Designing a minibinder against a DUF4367 domain-containing protein

The target is a DUF4367 domain-containing protein from Paenibacillaceae.

Target sequence: MDRPDYDKETPSTAQEPPVNVEESPTKADESLATQPPFVVPEGYQMVEANAFTVAVPVDWRIEKGYFQDFFYFLLNDKKIGETEILGWFDAETWKDFKPNHSEQTDFRQRDDLLAIQNGEVHLYSIRLIHTKPAAELDPDWRYDETRWYVTVKESGLSYGFLFSSEDVAESVMETILSSFRLNGAINGF

Starting binder sequence: MSLEELAFIYRLILSALVELIEEMKKSPEVSEEEIKRMKDIYYEVWEIYQNIKYDELPEIKREELQ

Predicted structure:
Amino acid sequence: MDRPDYDKETPSTAQEPPVNVEESPTKADESLATQPPFVVPEGYQMVEANAFTVAVPVDWRIEKGYFQDFFYFLLNDKKIGETEILGWFDAETWKDFKPNHSEQTDFRQRDDLLAIQNGEVHLYSIRLIHTKPAAELDPDWRYDETRWYVTVKESGLSYGFLFSSEDVAESVMETILSSFRLNGAINGF
Amino acid sequence: MSLEELAFIYRLILSALVELIEEMKKSPEVSEEEIKRMKDIYYEVWEIYQNIKYDELPEIKREELQ
């Protein structure tokens, strides 16, 4: 039998999803065809950037920065988060990331949250504690931050979501990152 | 100039470098070596930005005592 159609031999189970929905994928669209549609959770609002779309809580004010994909998030006029577009880093960079006067207290790969499950997109969470430099005479200060980096494997591009750990509950961060969708091809640069 | 203003300027530079490199990738006349060199520049600027973002300018001598 030269060309068996046994891919049709999983009849009722395999045919319940509309398999031919992606019948004509363009080379730029095949990564988009593998991600679920964007859905705004209740109590959330859409943030449509150039490269991605996410949902954030409705009571957050969203301010655009100077360039596309730079956003600041405010709650009650306090900056509680922002986005960051990073260039071509590999995943090993996040494991050892430690800015000056900072301590990395947690590092996890959180691909379990991603709607995109094609092996090309990875999610990392990084907890940092920033403290006043010891040599400065200013009063002590501390800033606890959770960073999330969505890294696209082929291009190495990363999209960062940075939050105040004191002002944003982790469950809210997880909901935001679970909503993440790419607007272009994953192979886009 | 404040650290916030300086960090903002570096963020603008980083954004411009991303746009530049993405345009270079579209040109068949640009070699992989040229793209890698620009990426190396991006990584150097990025490291400076991260150290400015939460701290005053790096004060290696002030912080690190032997």

All structures and outcomes below are predictions from a structural model, and none has been checked by experiment.

Problem: With the starting design as the reference, what does I21M+Y42L, one substitution in each binder helix, do?

Solution: Predicted binding is weaker. Neither design is placed reliably on the target, so contacts cannot explain why.

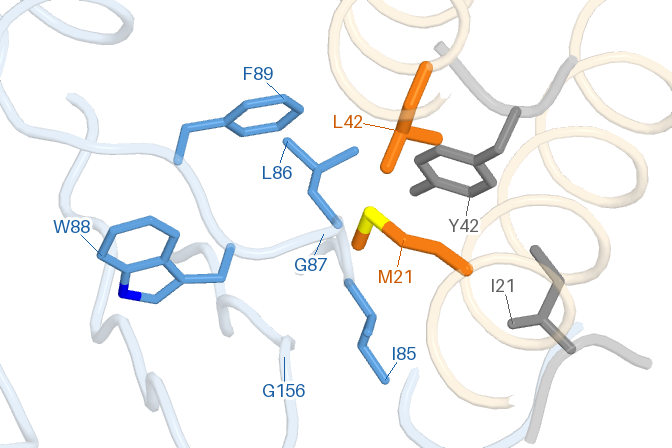
I21M+Y42L near target I85 to F89, with old side chains gray, new ones orange and target residues blue. In every panel, a dashed line is a polar contact in that particular model; only those that persist from model to model count as bonds in the text.

Problem: What comes of L12F, which puts an aromatic ring on helix 1?

Solution: It is predicted to be neutral. The ring finds no consistent partner on the target.

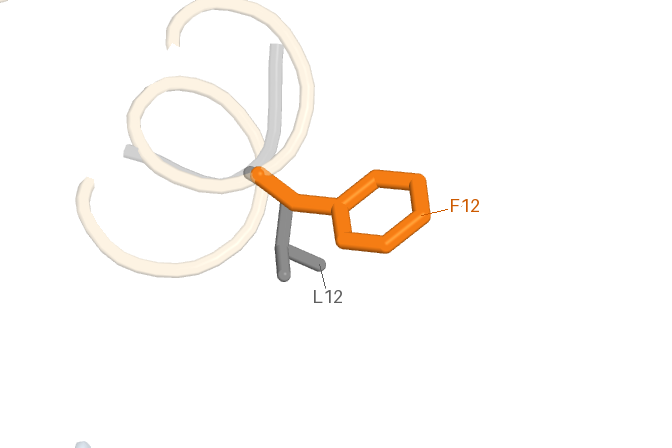
L12F, with the old binder overlaid and no target residue near enough to draw.

Problem: How does E63Q, removing a negative charge from helix 2, fare?

Solution: Predicted binding is about the same, and the binder's placement remains uncertain.

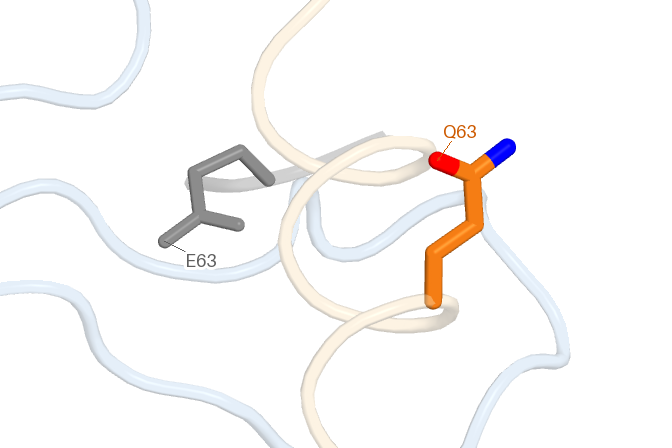
E63Q, with the old binder overlaid and no target residue within drawing range.

Problem: What is the effect of F8M+K25H in helix 1?

Solution: The pair is predicted to be neutral. Binder M8 rests against target Y66 and F70 without evident gain, while binder H25 makes no lasting contact.

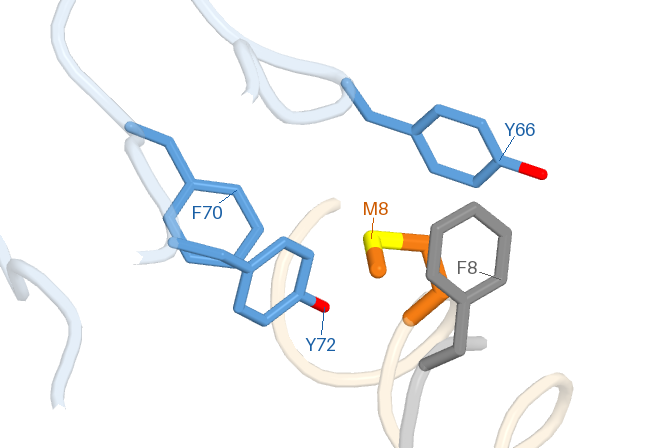
F8M beside target Y66, F70 and Y72.

Problem: Does D55E, lengthening an acidic side chain in helix 2, matter?

Solution: Predicted binding hardly changes. The charge is the same, and the binder still has no settled position.

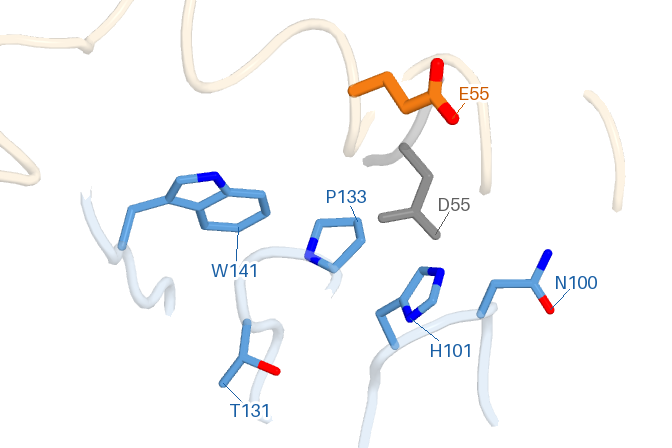
D55E near target N100, H101 and W141.

Problem: What happens when K39F trades a charge for a ring in helix 2?

Solution: The variant is a poorer predicted binder. Neither design docks convincingly, so the cause is unclear.

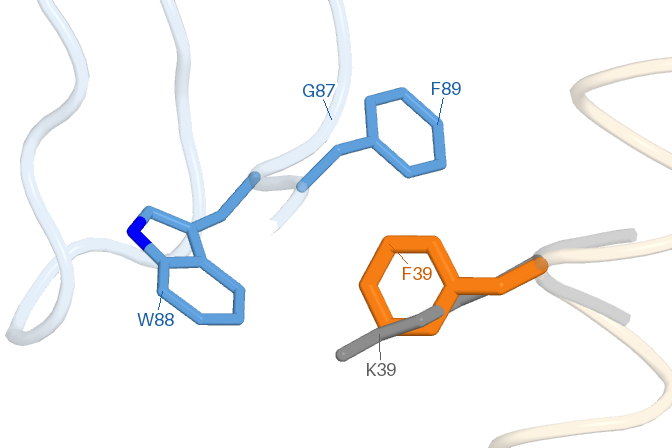
K39F near target G87, W88 and F89, with the old binder overlaid.

Problem: What does R11Q, a shorter, uncharged side chain in helix 1, do?

Solution: Predicted binding is far stronger, and this variant becomes the reference. The binder now adopts a defined pose, with its Q11 against target F70. Arginine's length or positive charge may have suited this aromatic patch poorly.

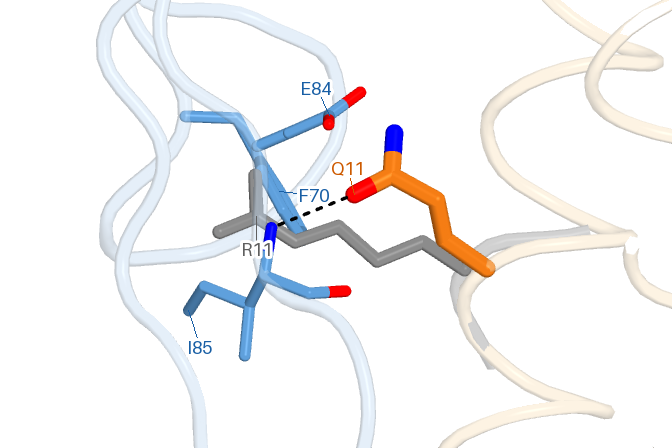
R11Q beside target F70, E84 and I85, with the old binder overlaid.

Problem: With R11Q carried forward, how does Y43L in helix 2 fare?

Solution: It is predicted to be strongly deleterious. The tyrosine only grazes target W88 and T93, and leucine grazes T93 alone, which hardly explains so large an effect. The cost may arise elsewhere, since binder Y54 exchanges target H101, T131 and P133 for P99 and R147.

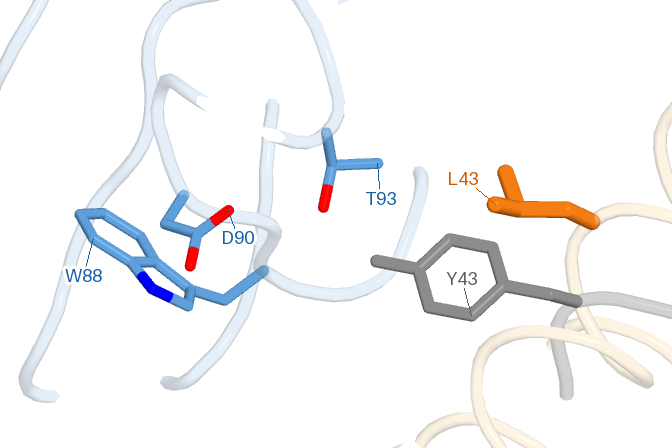
Y43L near target W88, D90 and T93.

Problem: What follows from E19R+Y54W, a charge reversal in helix 1 and a larger ring in helix 2?

Solution: The variant is predicted to bind much more weakly. Binder position 19 switches from packing against target F189 to hydrogen bonding with its backbone. Binder Y54 lies against target H101, H130, P133 and W141 and hydrogen bonds to the T131 backbone. Tryptophan loses that bond and meets target P99, H130 and Y143. It may fit this site badly, though neither substitution is tested alone.

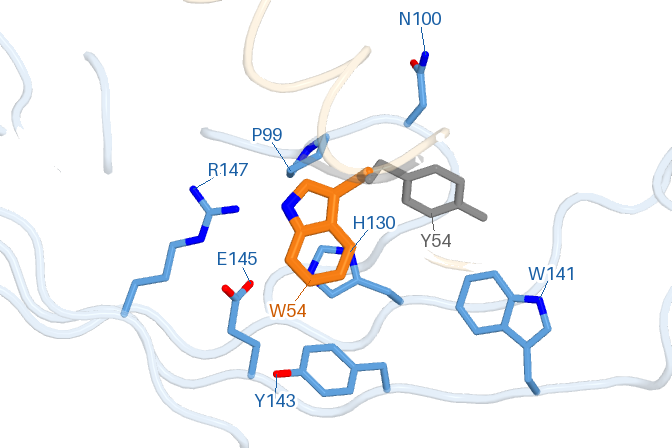
Y54W among target P99, H130, W141 and Y143.

Problem: What does Y42L in helix 2 do as the only change to this reference?

Solution: Predicted binding is far weaker. The tyrosine lies against target G87 and W88 and hydrogen bonds to the G87 backbone, whereas leucine keeps only W88. Binder I21 and K39 also lose target W88, and binder Q11 loses target F70, suggesting that the tyrosine helps seat both helices.

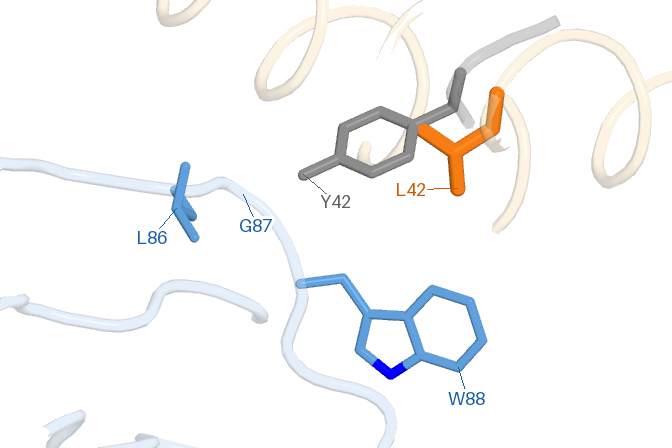
Y42L beside target L86, G87 and W88.

Problem: How does Y49F, deleting a hydroxyl in helix 2, turn out?

Solution: The variant is a much poorer predicted binder. Packing against target E84 dwindles to a slight touch, binder Q11 leaves target F70, and binder Y54 trades target H101 and T131 for E145 and R147. The deleted hydroxyl has no modelled hydrogen bond to the target, so its role may be indirect.

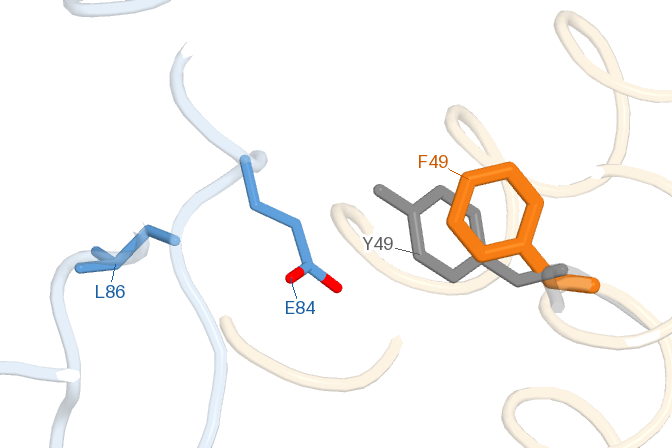
Y49F near target E84 and L86.

Problem: What is the result of Y42F+Y54G, replacing two helix 2 tyrosines?

Solution: The pair is predicted to be deleterious. Binder F42 still lies against target G87 and W88 but cannot make the backbone hydrogen bond. Binder G54 gives up the tyrosine's contacts and merely brushes target N100. Either loss could be responsible, and new bonds from binder N51 and D55 to target N100 apparently do not compensate.

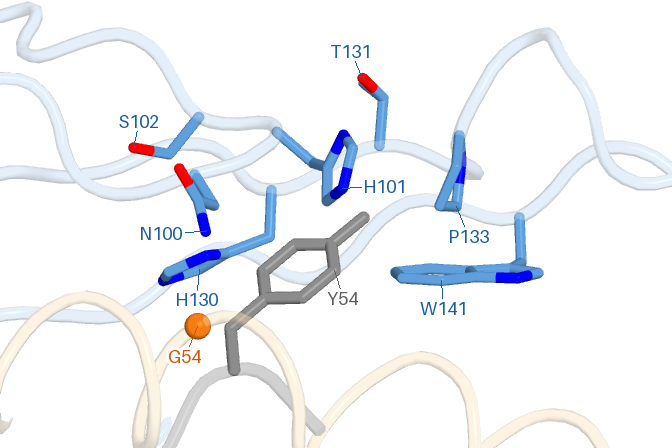
Y54G near target N100, H101, H130 and W141.

Problem: What does Q11E+Y43K, adding a charge to each helix, do?

Solution: Predicted binding is about level, so the reference stays. Binder position 11 moves from target F70 to F67 and I85, and binder K43 leans on target T93. Both substitutions may be tolerated, or their effects may cancel.

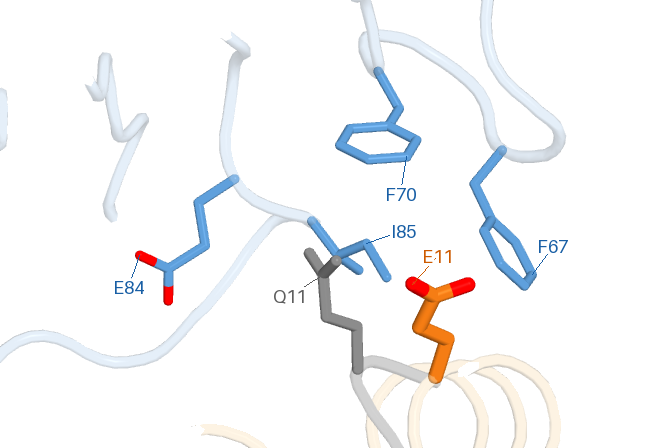
Q11E among target F67, F70, E84 and I85.

Problem: How does S15T+N51D, adding a methyl group to helix 1 and an acid to helix 2, fare?

Solution: The variant is predicted to bind more tightly and becomes the reference. Binder S15 only skims target I85 and F189, whereas threonine packs against target F67. Binder position 51 stays in marginal contact with target N100. The added nonpolar packing is a plausible cause, but the two effects are not separated.

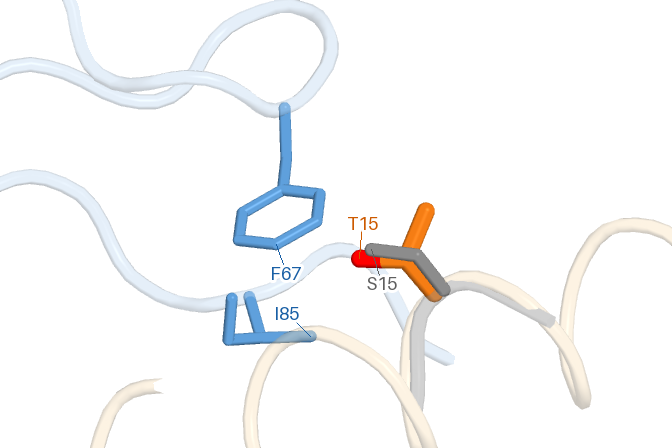
S15T beside target F67 and I85, with the old binder overlaid.

Problem: With that pair retained, what comes of L57Q+K61L in helix 2?

Solution: It is predicted to be neutral and is not kept. Binder L57 contacts target H130, W141 and Y143, while glutamine keeps only Y143. At binder position 61, leucine gives up target W141, a hydrogen bond to the R142 backbone and a salt bridge with E166, and lies against K79 and Y143. The pose shifts, bringing binder W46 and Q50 onto target P99, which may offset the losses.

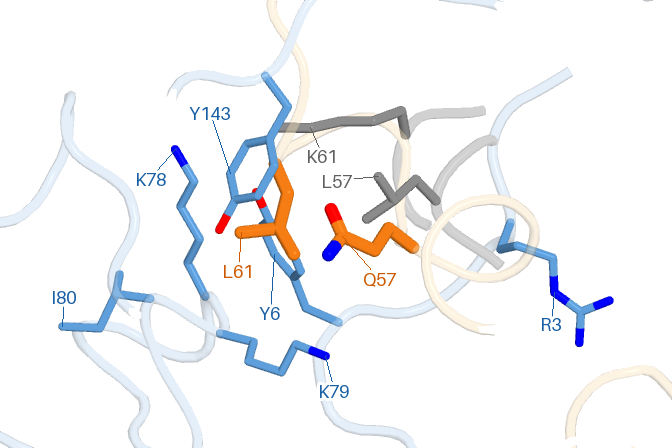
L57Q+K61L near target K78, K79 and Y143, with the old binder overlaid.

The best design overall is R11Q+S15T+N51D, a far better predicted binder than the start, with a confidently modelled interface.

Final binder sequence: MSLEELAFIYQLILTALVELIEEMKKSPEVSEEEIKRMKDIYYEVWEIYQDIKYDELPEIKREELQ

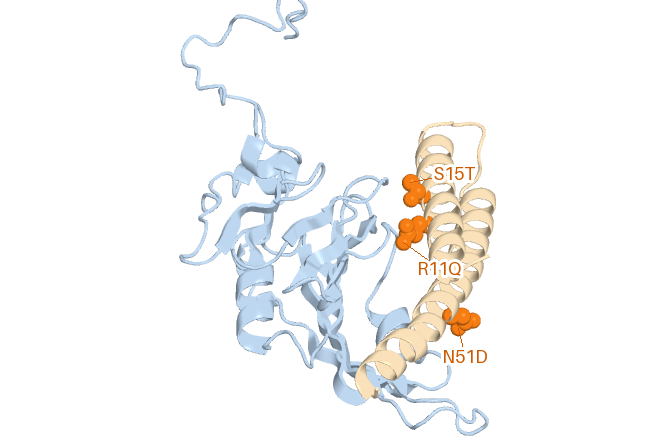
The final complex, with the target pale blue, the binder pale orange and R11Q+S15T+N51D as orange spheres.

On helix 1, the predictions favor glutamine over arginine at position 11, where it ends up against target F67, F70 and I85 and hydrogen bonds to Y72. They also favor binder T15, beside target F67, together with binder D51.

On helix 2, they favor tyrosines at 42, 43, 49 and, less certainly, 54. In the final model, binder Y42, Y43 and Y54 combine packing with hydrogen bonds to the target backbone at L86, W88 and T131 respectively, while binder Y49 rests on target I85. Binder W46, never varied, meets target F89, W94 and F97.

The substitutions to avoid are leucine at binder position 42 or 43, phenylalanine at 49 and, in the starting design, phenylalanine at 39. Tryptophan and glycine at 54 are also suspect, though each appears only alongside another substitution.